# A minibinder against a putative viral sulfotransferase domain

The most distinctive residue of this site was a tyrosine, displayed on a target helix alongside isoleucines and a second aromatic ring. The target was a putative sulfotransferase domain-containing protein from a viral metagenome, possibly represented by just one domain.

Target sequence: MSWAKYQMFSQLRKFEKILVTGPQRSGTTICAKMISEDTGHKLILEEVFGNSLESFSIIVRGEINFVIQCPAMNKYIHRFDDDITAIILMRRNVDDIIASEKRIAWEGTSELKRYGLSAGIIADIKYNYWNTYQKHKITNAFEIEYEDLAVHPLWVPKEERRNFTSRQIRLGE

Starting binder, 81 residues: MRSRLSEEGYKAVEEVAEMLKKKKNIKEALKILEKFSEDDGLDDEVKELLERAKGANDEERIKLLYQALSHIVDVYIEQAQ

Predicted complex (target, then binder):
Amino acid sequence: MSWAKYQMFSQLRKFEKILVTGPQRSGTTICAKMISEDTGHKLILEEVFGNSLESFSIIVRGEINFVIQCPAMNKYIHRFDDDITAIILMRRNVDDIIASEKRIAWEGTSELKRYGLSAGIIADIKYNYWNTYQKHKITNAFEIEYEDLAVHPLWVPKEERRNFTSRQIRLGE
Amino acid sequence: MRSRLSEEGYKAVEEVAEMLKKKKNIKEALKILEKFSEDDGLDDEVKELLERAKGANDEERIKLLYQALSHIVDVYIEQAQ
Repeated sequence: MSWAKYQMFSQLRKFEKILVTGPQRSGTTICAKMISEDTGHKLILEEVFGNSLESFSIIVRGEINFVIQCPAMNKYIHRFDDDITAIILMRRNVDDIIASEKRIAWEGTSELKRYGLSAGIIADIKYNYWNTYQKHKITNAFEIEYEDLAVHPLWVPKEERRNFTSRQIRLGE
Repeated sequence: MRSRLSEEGYKAVEEVAEMLKKKKNIKEALKILEKFSEDDGLDDEVKELLERAKGANDEERIKLLYQALSHIVDVYIEQAQ
């Protein structure tokens, strides 16, 4: 798919519901924004429902014509499968996920290893769960490579990025 | 305040993930998560997945344990936010 043909994700327009999930730092936010731009679907970001399965379920079952960014719902995502729903897993090179996590941890930099799993291990677990189980339960499963997003009009050049998740890159449009 | 998972729990998750990836020692992987789950007070959904995994063959057990791991790692993500 090439944005040079105007609308990279326009073929997703046929789905009434588009769920964009994946590991943290894999590009779910920017991809959901790009899909919303190309399809005209209403954009719903994770802060609307947080980590609440109940809130997420009410939205997904009660709304149509949306794209929803939902990395926190990844473990449940196959439960929302149906014929009108596209479920998208964001894939990103795990080393780049690790590097992205390091960039956002500017304060207390030595503390990350003290308290838990690295972003890399988390990504590996989620990709293996998808590969071995989830994708086989999903009618309209898609995988989008983060690295392919660079041709989309909403992409911020690498040298200008401070935070991949910043929504201000298109401020004033 | 930081995470429900201890540093010991982090190592357990890493060991289990490696076992599942290599499809080796799946019964031991289950025992590790059962002990870890009871000690750290993880929610009932994880406990239910582990209980189902006891009665499963190794192929189905792997699928259930990845599901349990996906829930467990989200505790860290939730706590870090």

All structures and effects here were computed, and no assay decided any outcome. Each variant carried substitutions in the binder and was compared with the reference, the best design up to that point.

## Contacts with the target's tyrosines

After Tyr66Gln/Leu69Phe, the interface was plausibly far less stable. On binder helix 4, Tyr66 had rested against target Asn128 and Tyr129, and Leu69 against target Ile125. The variant could not be placed reliably. Either losing one ring or crowding in another may have been responsible.

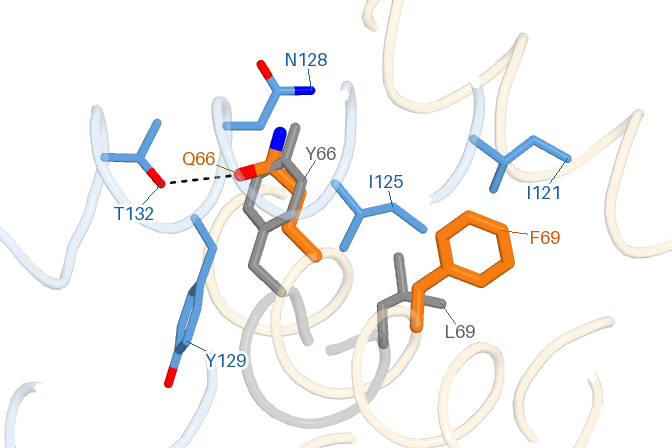
Tyr66Gln/Leu69Phe near target Ile125, Asn128 and Tyr129, with old side chains in gray, new ones in orange and target residues in blue. In every panel, a dashed line is a polar contact in that particular model; the description keeps to bonds found in a majority of the models.

Modeling suggested that, upon Ala17Ile/Gln67Arg, the binder lost much of its affinity. Ile17, on helix 1, still met target Ile125, while Arg67 kept the contact with target Tyr129 and added Tyr133. These contacts did not explain the loss.

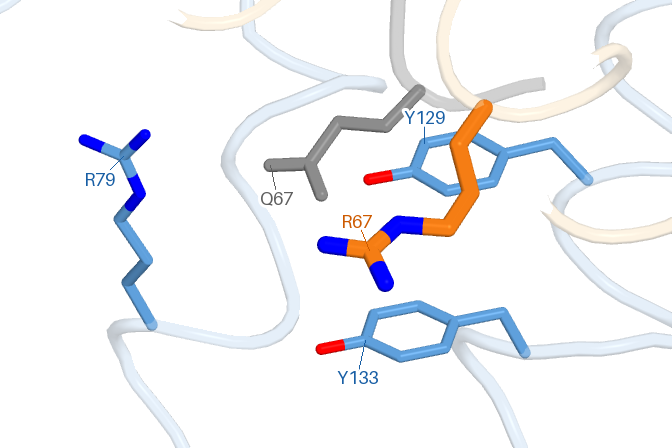
Gln67Arg with target Arg79, Tyr129 and Tyr133.

Under Glu45Asp/His71Thr, the interface was predicted to become neither stronger nor weaker. Shortening the acid on helix 3 removed its salt bridge to target Arg79, and Thr71 kept the histidine's contact with target Lys75 but not Tyr76. In a shifted pose, binder Asp74 lost its salt bridge to target Lys126 and hydrogen-bonded to target Tyr76, perhaps offsetting some of the losses.

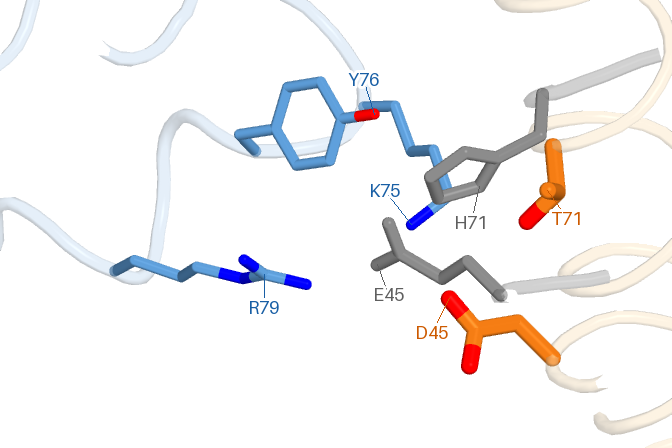
Glu45Asp/His71Thr with target Lys75, Tyr76 and Arg79.

## Helix 1 and the hydrophobic patch

With Val13Gln, the binder was expected to bind far less tightly. Val13 had sat against Leu117 in a target loop, and no dependable pose emerged with glutamine. A longer, polar side chain probably suited this hydrophobic contact poorly.

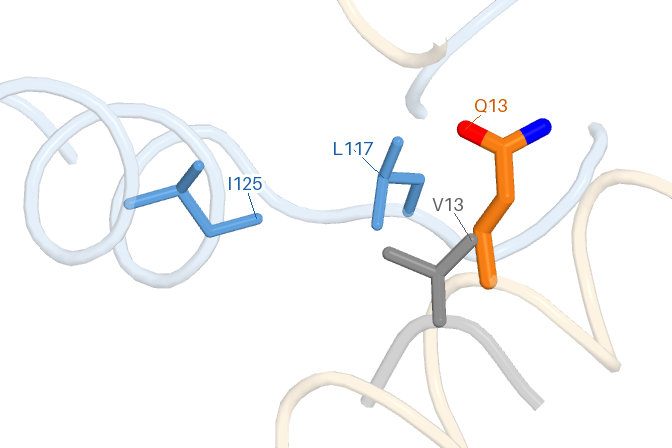
Val13Gln with target Leu117 and Ile125.

The interface after Ala17Gln was plausibly as stable as before. Glutamine preserved the alanine's contact with target Ile125 and also reached Ile121. One helical turn from Val13, there was apparently room for an amide, though no benefit from it.

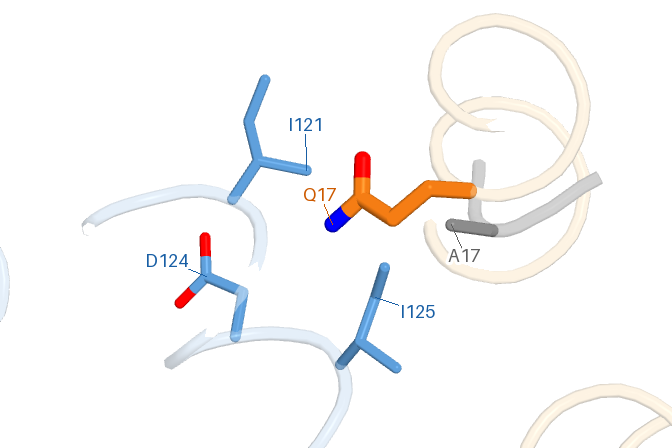
Ala17Gln with target Ile121, Asp124 and Ile125.

## The C-terminal stretch of helix 4

Modeling suggested that, upon His71Ser, the binder lost affinity. The histidine had lain against target Lys75 and Tyr76, whereas serine offered only a hydrogen bond to Lys75. Since the earlier threonine had still nestled against that lysine, some side-chain bulk may have mattered here.

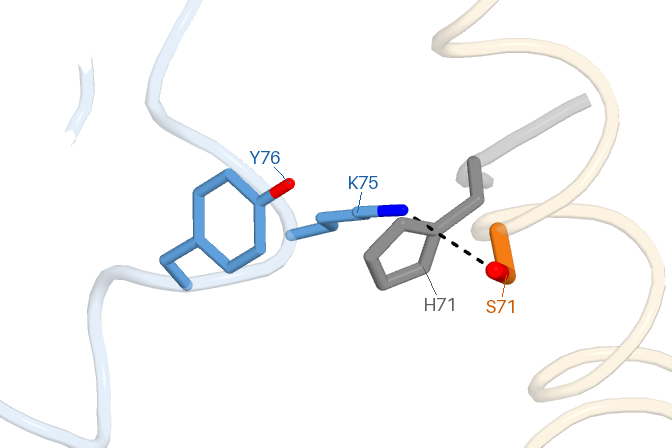
His71Ser with target Lys75 and Tyr76.

Under Tyr66Phe/Asp74Arg, the interface was predicted to become much weaker. Binder Tyr66 lost its hydroxyl near target Asn128 and Tyr129, and a positive charge replaced the aspartate that had paired with target Lys75 and Lys126. The resulting pose was uncertain. Repulsion was the likelier cause, although the two substitutions were never separated.

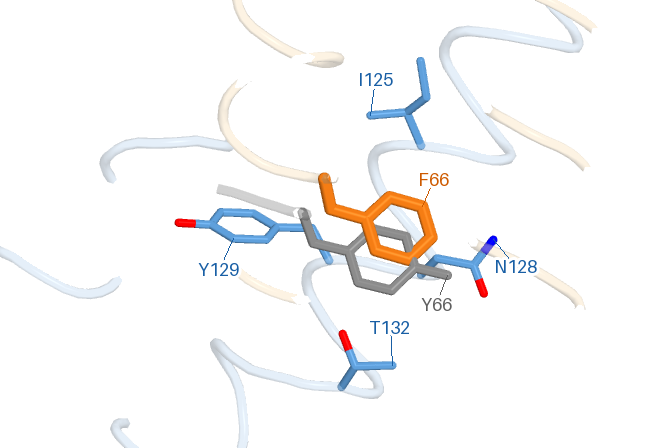
Tyr66Phe with target Ile125, Asn128, Tyr129 and Thr132.

With Glu78Asp, the binder was expected to bind less tightly. Both acids merely grazed target Asn51, so the contacts gave no explanation. Aspartate's shorter reach or lower helix propensity may have contributed.

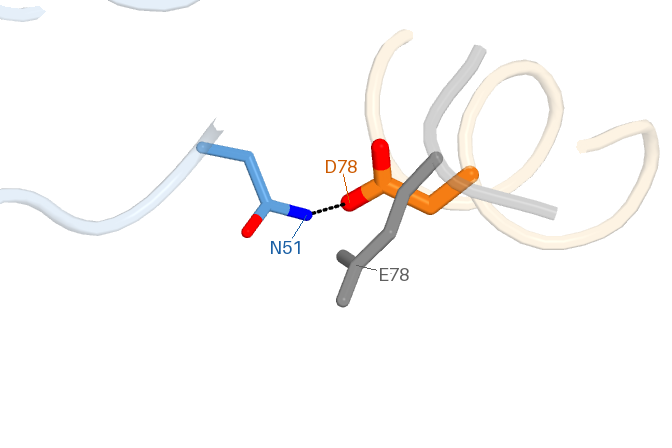
Glu78Asp with target Asn51.

After Arg2Val/Ile77Val, the interface was plausibly less stable. Binder position 2, in a loop, had no lasting target contact in either form. Ile77 had leaned on target Ile122, while the smaller valine only brushed Ile122 and Gln24. Looser packing was a possible cause, but an indirect effect of Val2 could not be excluded.

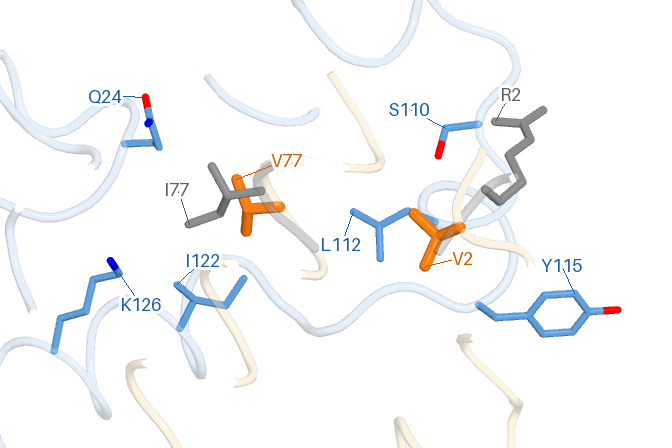
Arg2Val/Ile77Val, with target residues including Gln24 and Ile122.

Modeling suggested that, upon Ser70Ala, the binder lost affinity. Alanine still touched target Tyr129, but binder Val73 lost target Leu117, and binder Tyr10 traded target Gly116 for Tyr115. A polar group at position 70 may have helped to seat the helix.

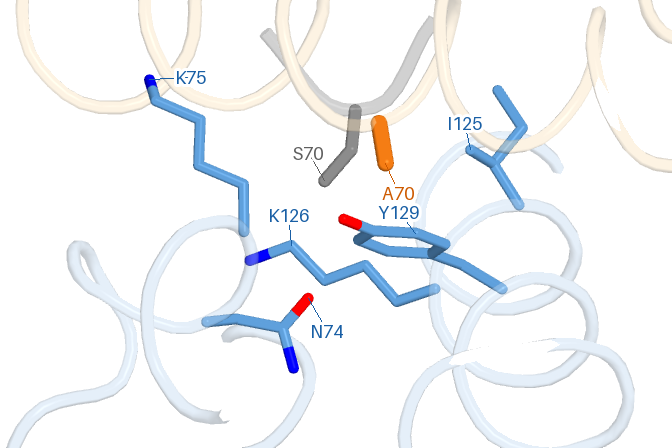
Ser70Ala with target Asn74, Lys75, Lys126 and Tyr129.

Under Val73Ala/Glu78Gln, the interface was predicted to become weaker. Val73 had engaged target Leu117 and Ile122, whereas alanine scarcely reached Ile122 and Ile125. Gln78 lost the glutamate's faint contact with target Asn51. The binder shifted and its Val13 left target Leu117, consistent with an underfilled hydrophobic patch, though the lost charge may also have counted.

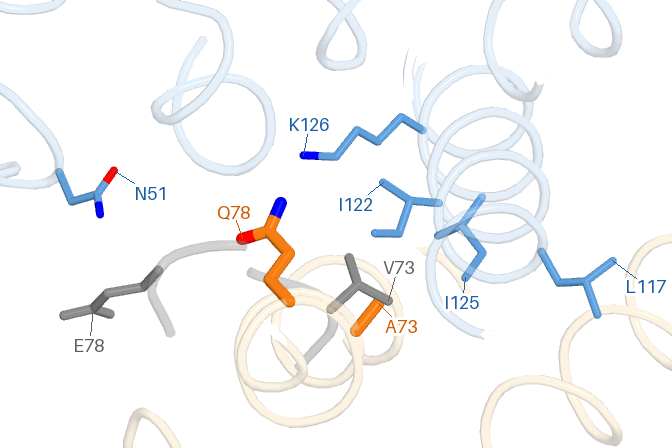
Val73Ala/Glu78Gln with target Asn51, Leu117, Ile122 and Ile125.

## The rim and the core

With Glu18Arg/Lys63Ser, the binder was expected to bind more tightly. Position 18 on helix 1 formed no persistent target contact before or after, and Ser63 on helix 4 met target Tyr133 as the lysine had. The contacts left the gain unexplained, and both substitutions entered the reference together.

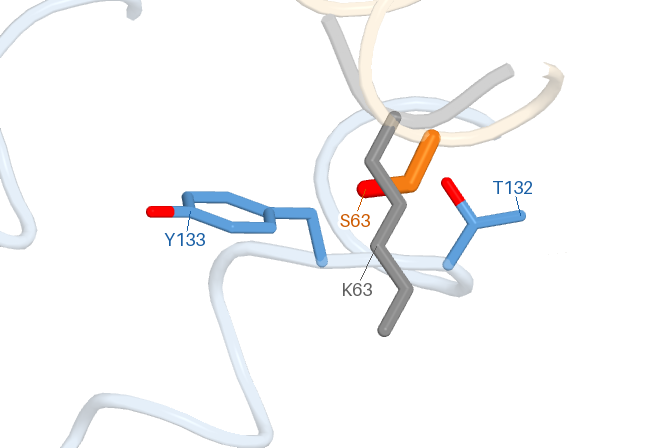
Lys63Ser with target Thr132 and Tyr133.

After Tyr10Phe/Ser63Asp, the interface was plausibly far less stable. In the reference, Tyr10 on helix 1 covered target Tyr115, Gly116 and Leu117, but phenylalanine held none of them consistently. Asp63 stayed against target Tyr133 and hydrogen-bonded to Tyr129, while binder Glu45 lost its salt bridge to target Arg79. Release of the target loop or the new charge could each have been costly.

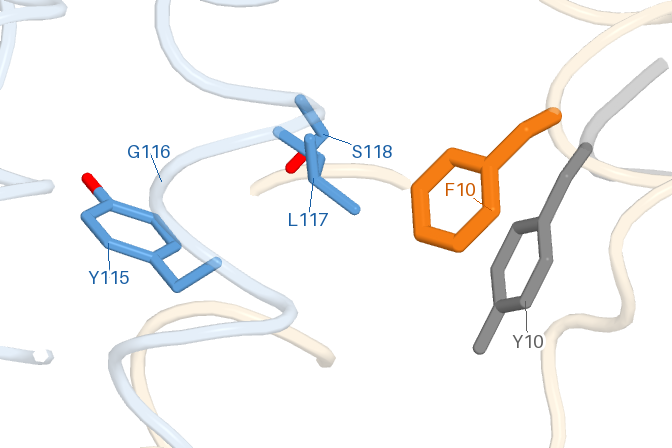
Tyr10Phe with target Tyr115, Gly116 and Leu117.

Modeling suggested that, upon Ala17Met/Val73Gln, the binder lost much of its affinity. Met17 kept target Ile125 and added Asp124, but Gln73 only skimmed target Leu117, Ile122 and their neighbors, where valine had fitted closely. The pose moved, separating binder Asp74 from target Lys126. Since position 17 had already accepted a long side chain, the polar residue at 73 was the stronger suspect.

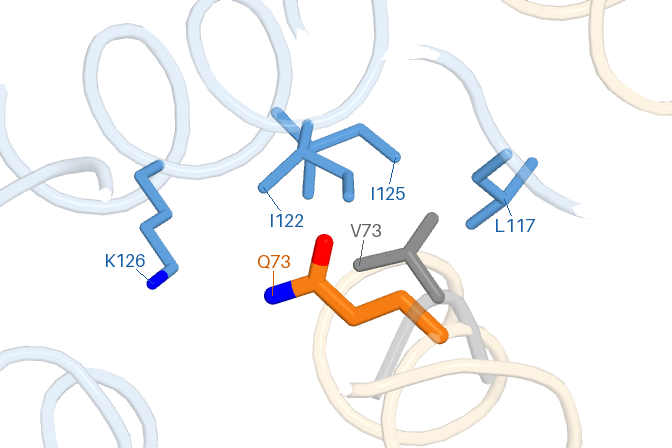
Val73Gln with target Leu117, Ile122, Ile125 and Lys126.

## Helix 4 between target Tyr129 and Leu117

Under Gln67Met/Ser70Asn, the interface was predicted to become stronger. Met67 touched target Tyr129 and Tyr133, as Gln67 did in the reference, and Asn70 remained against Tyr129. The binder settled differently, with its His71 hydrogen-bonding to target Lys75, its Asp74 to target Tyr76, and its Ile77 meeting target Leu117. This apparently outweighed the loss of binder Glu45's salt bridge to target Arg79, Tyr66's contact with target Tyr129 and His71's packing against target Tyr76. The variant became the reference.

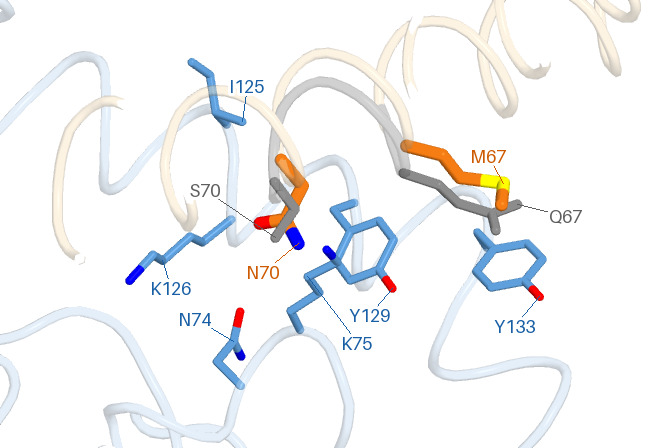
Gln67Met/Ser70Asn with target Asn74, Lys75, Tyr129 and Tyr133.

With Ile77Val, the binder was expected to bind about as tightly. Either side chain reached target Leu117, so the extra carbon seemed dispensable in this pose, whatever it had contributed against target Ile122 earlier. The reference kept isoleucine.

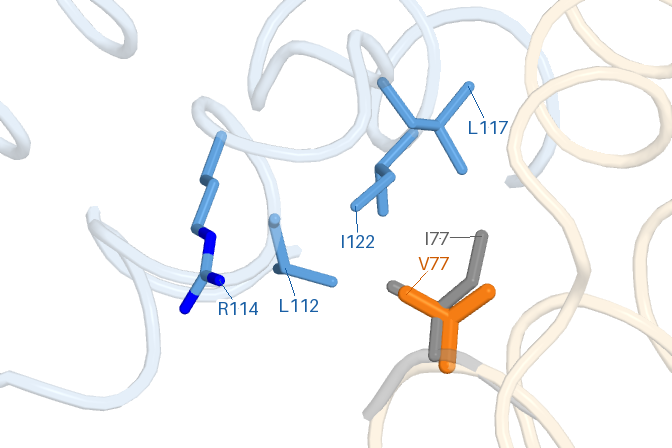
Ile77Val with target Leu117 and Ile122.

After Met67Gln, the interface was plausibly more stable. Both side chains lay against target Tyr129 and Tyr133, so the contacts did not account for the difference, though an amide may have been more comfortable beside the tyrosine hydroxyls. This reversion was kept. It left Ser70Asn as the only change from the Glu18Arg/Lys63Ser design, assigning the net gain since then to the asparagine.

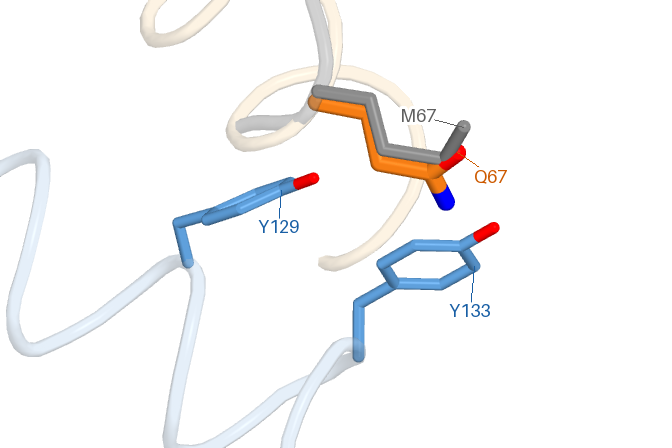
Met67Gln with target Tyr129 and Tyr133.

## The whole interface

The best design was Glu18Arg/Lys63Ser/Ser70Asn, predicted to bind far better than the starting binder and modeled with a confident interface.

Final sequence: MRSRLSEEGYKAVEEVARMLKKKKNIKEALKILEKFSEDDGLDDEVKELLERAKGANDEERISLLYQALNHIVDVYIEQAQ

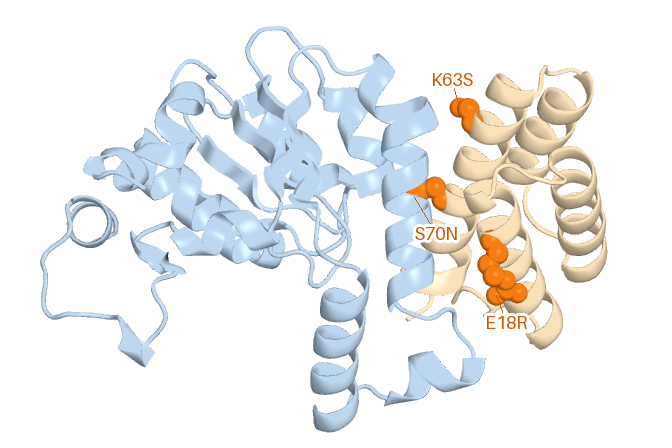
The final complex, with the target in pale blue, the binder in pale orange and side chains that differ from the start as orange spheres.

In this model, binder Ser63 hydrogen-bonded to the backbone of target Thr132, and binder Tyr66 lay against target Asn128 and Thr132. Salt bridges joined binder Lys21 to target Asp124, binder Glu45 to target Lys75, and binder Glu78 to target Lys126.

The predictions favored a hydrophobic center, with binder Val13, Leu69, Val73 and either isoleucine or valine at 77 covering target Leu117, Ile122 and Ile125. Beside target Tyr129 they preferred neutral amides, asparagine at binder position 70 and glutamine at 67, with Ser63 and Arg18 supported only as a pair. Near target Lys75, Tyr76 and Lys126, they favored keeping binder His71, Asp74 and Glu78. Binder Tyr10 and Tyr66 also seemed worth preserving, although neither was changed alone.

On single substitutions, the predictions argued against glutamine at binder position 13, alanine at 70, serine at 71 and aspartate at 78. Less certainly, because the evidence came from paired substitutions, they discouraged shrinking Val73, making it polar, or placing a positive charge at 74 opposite the target's lysines.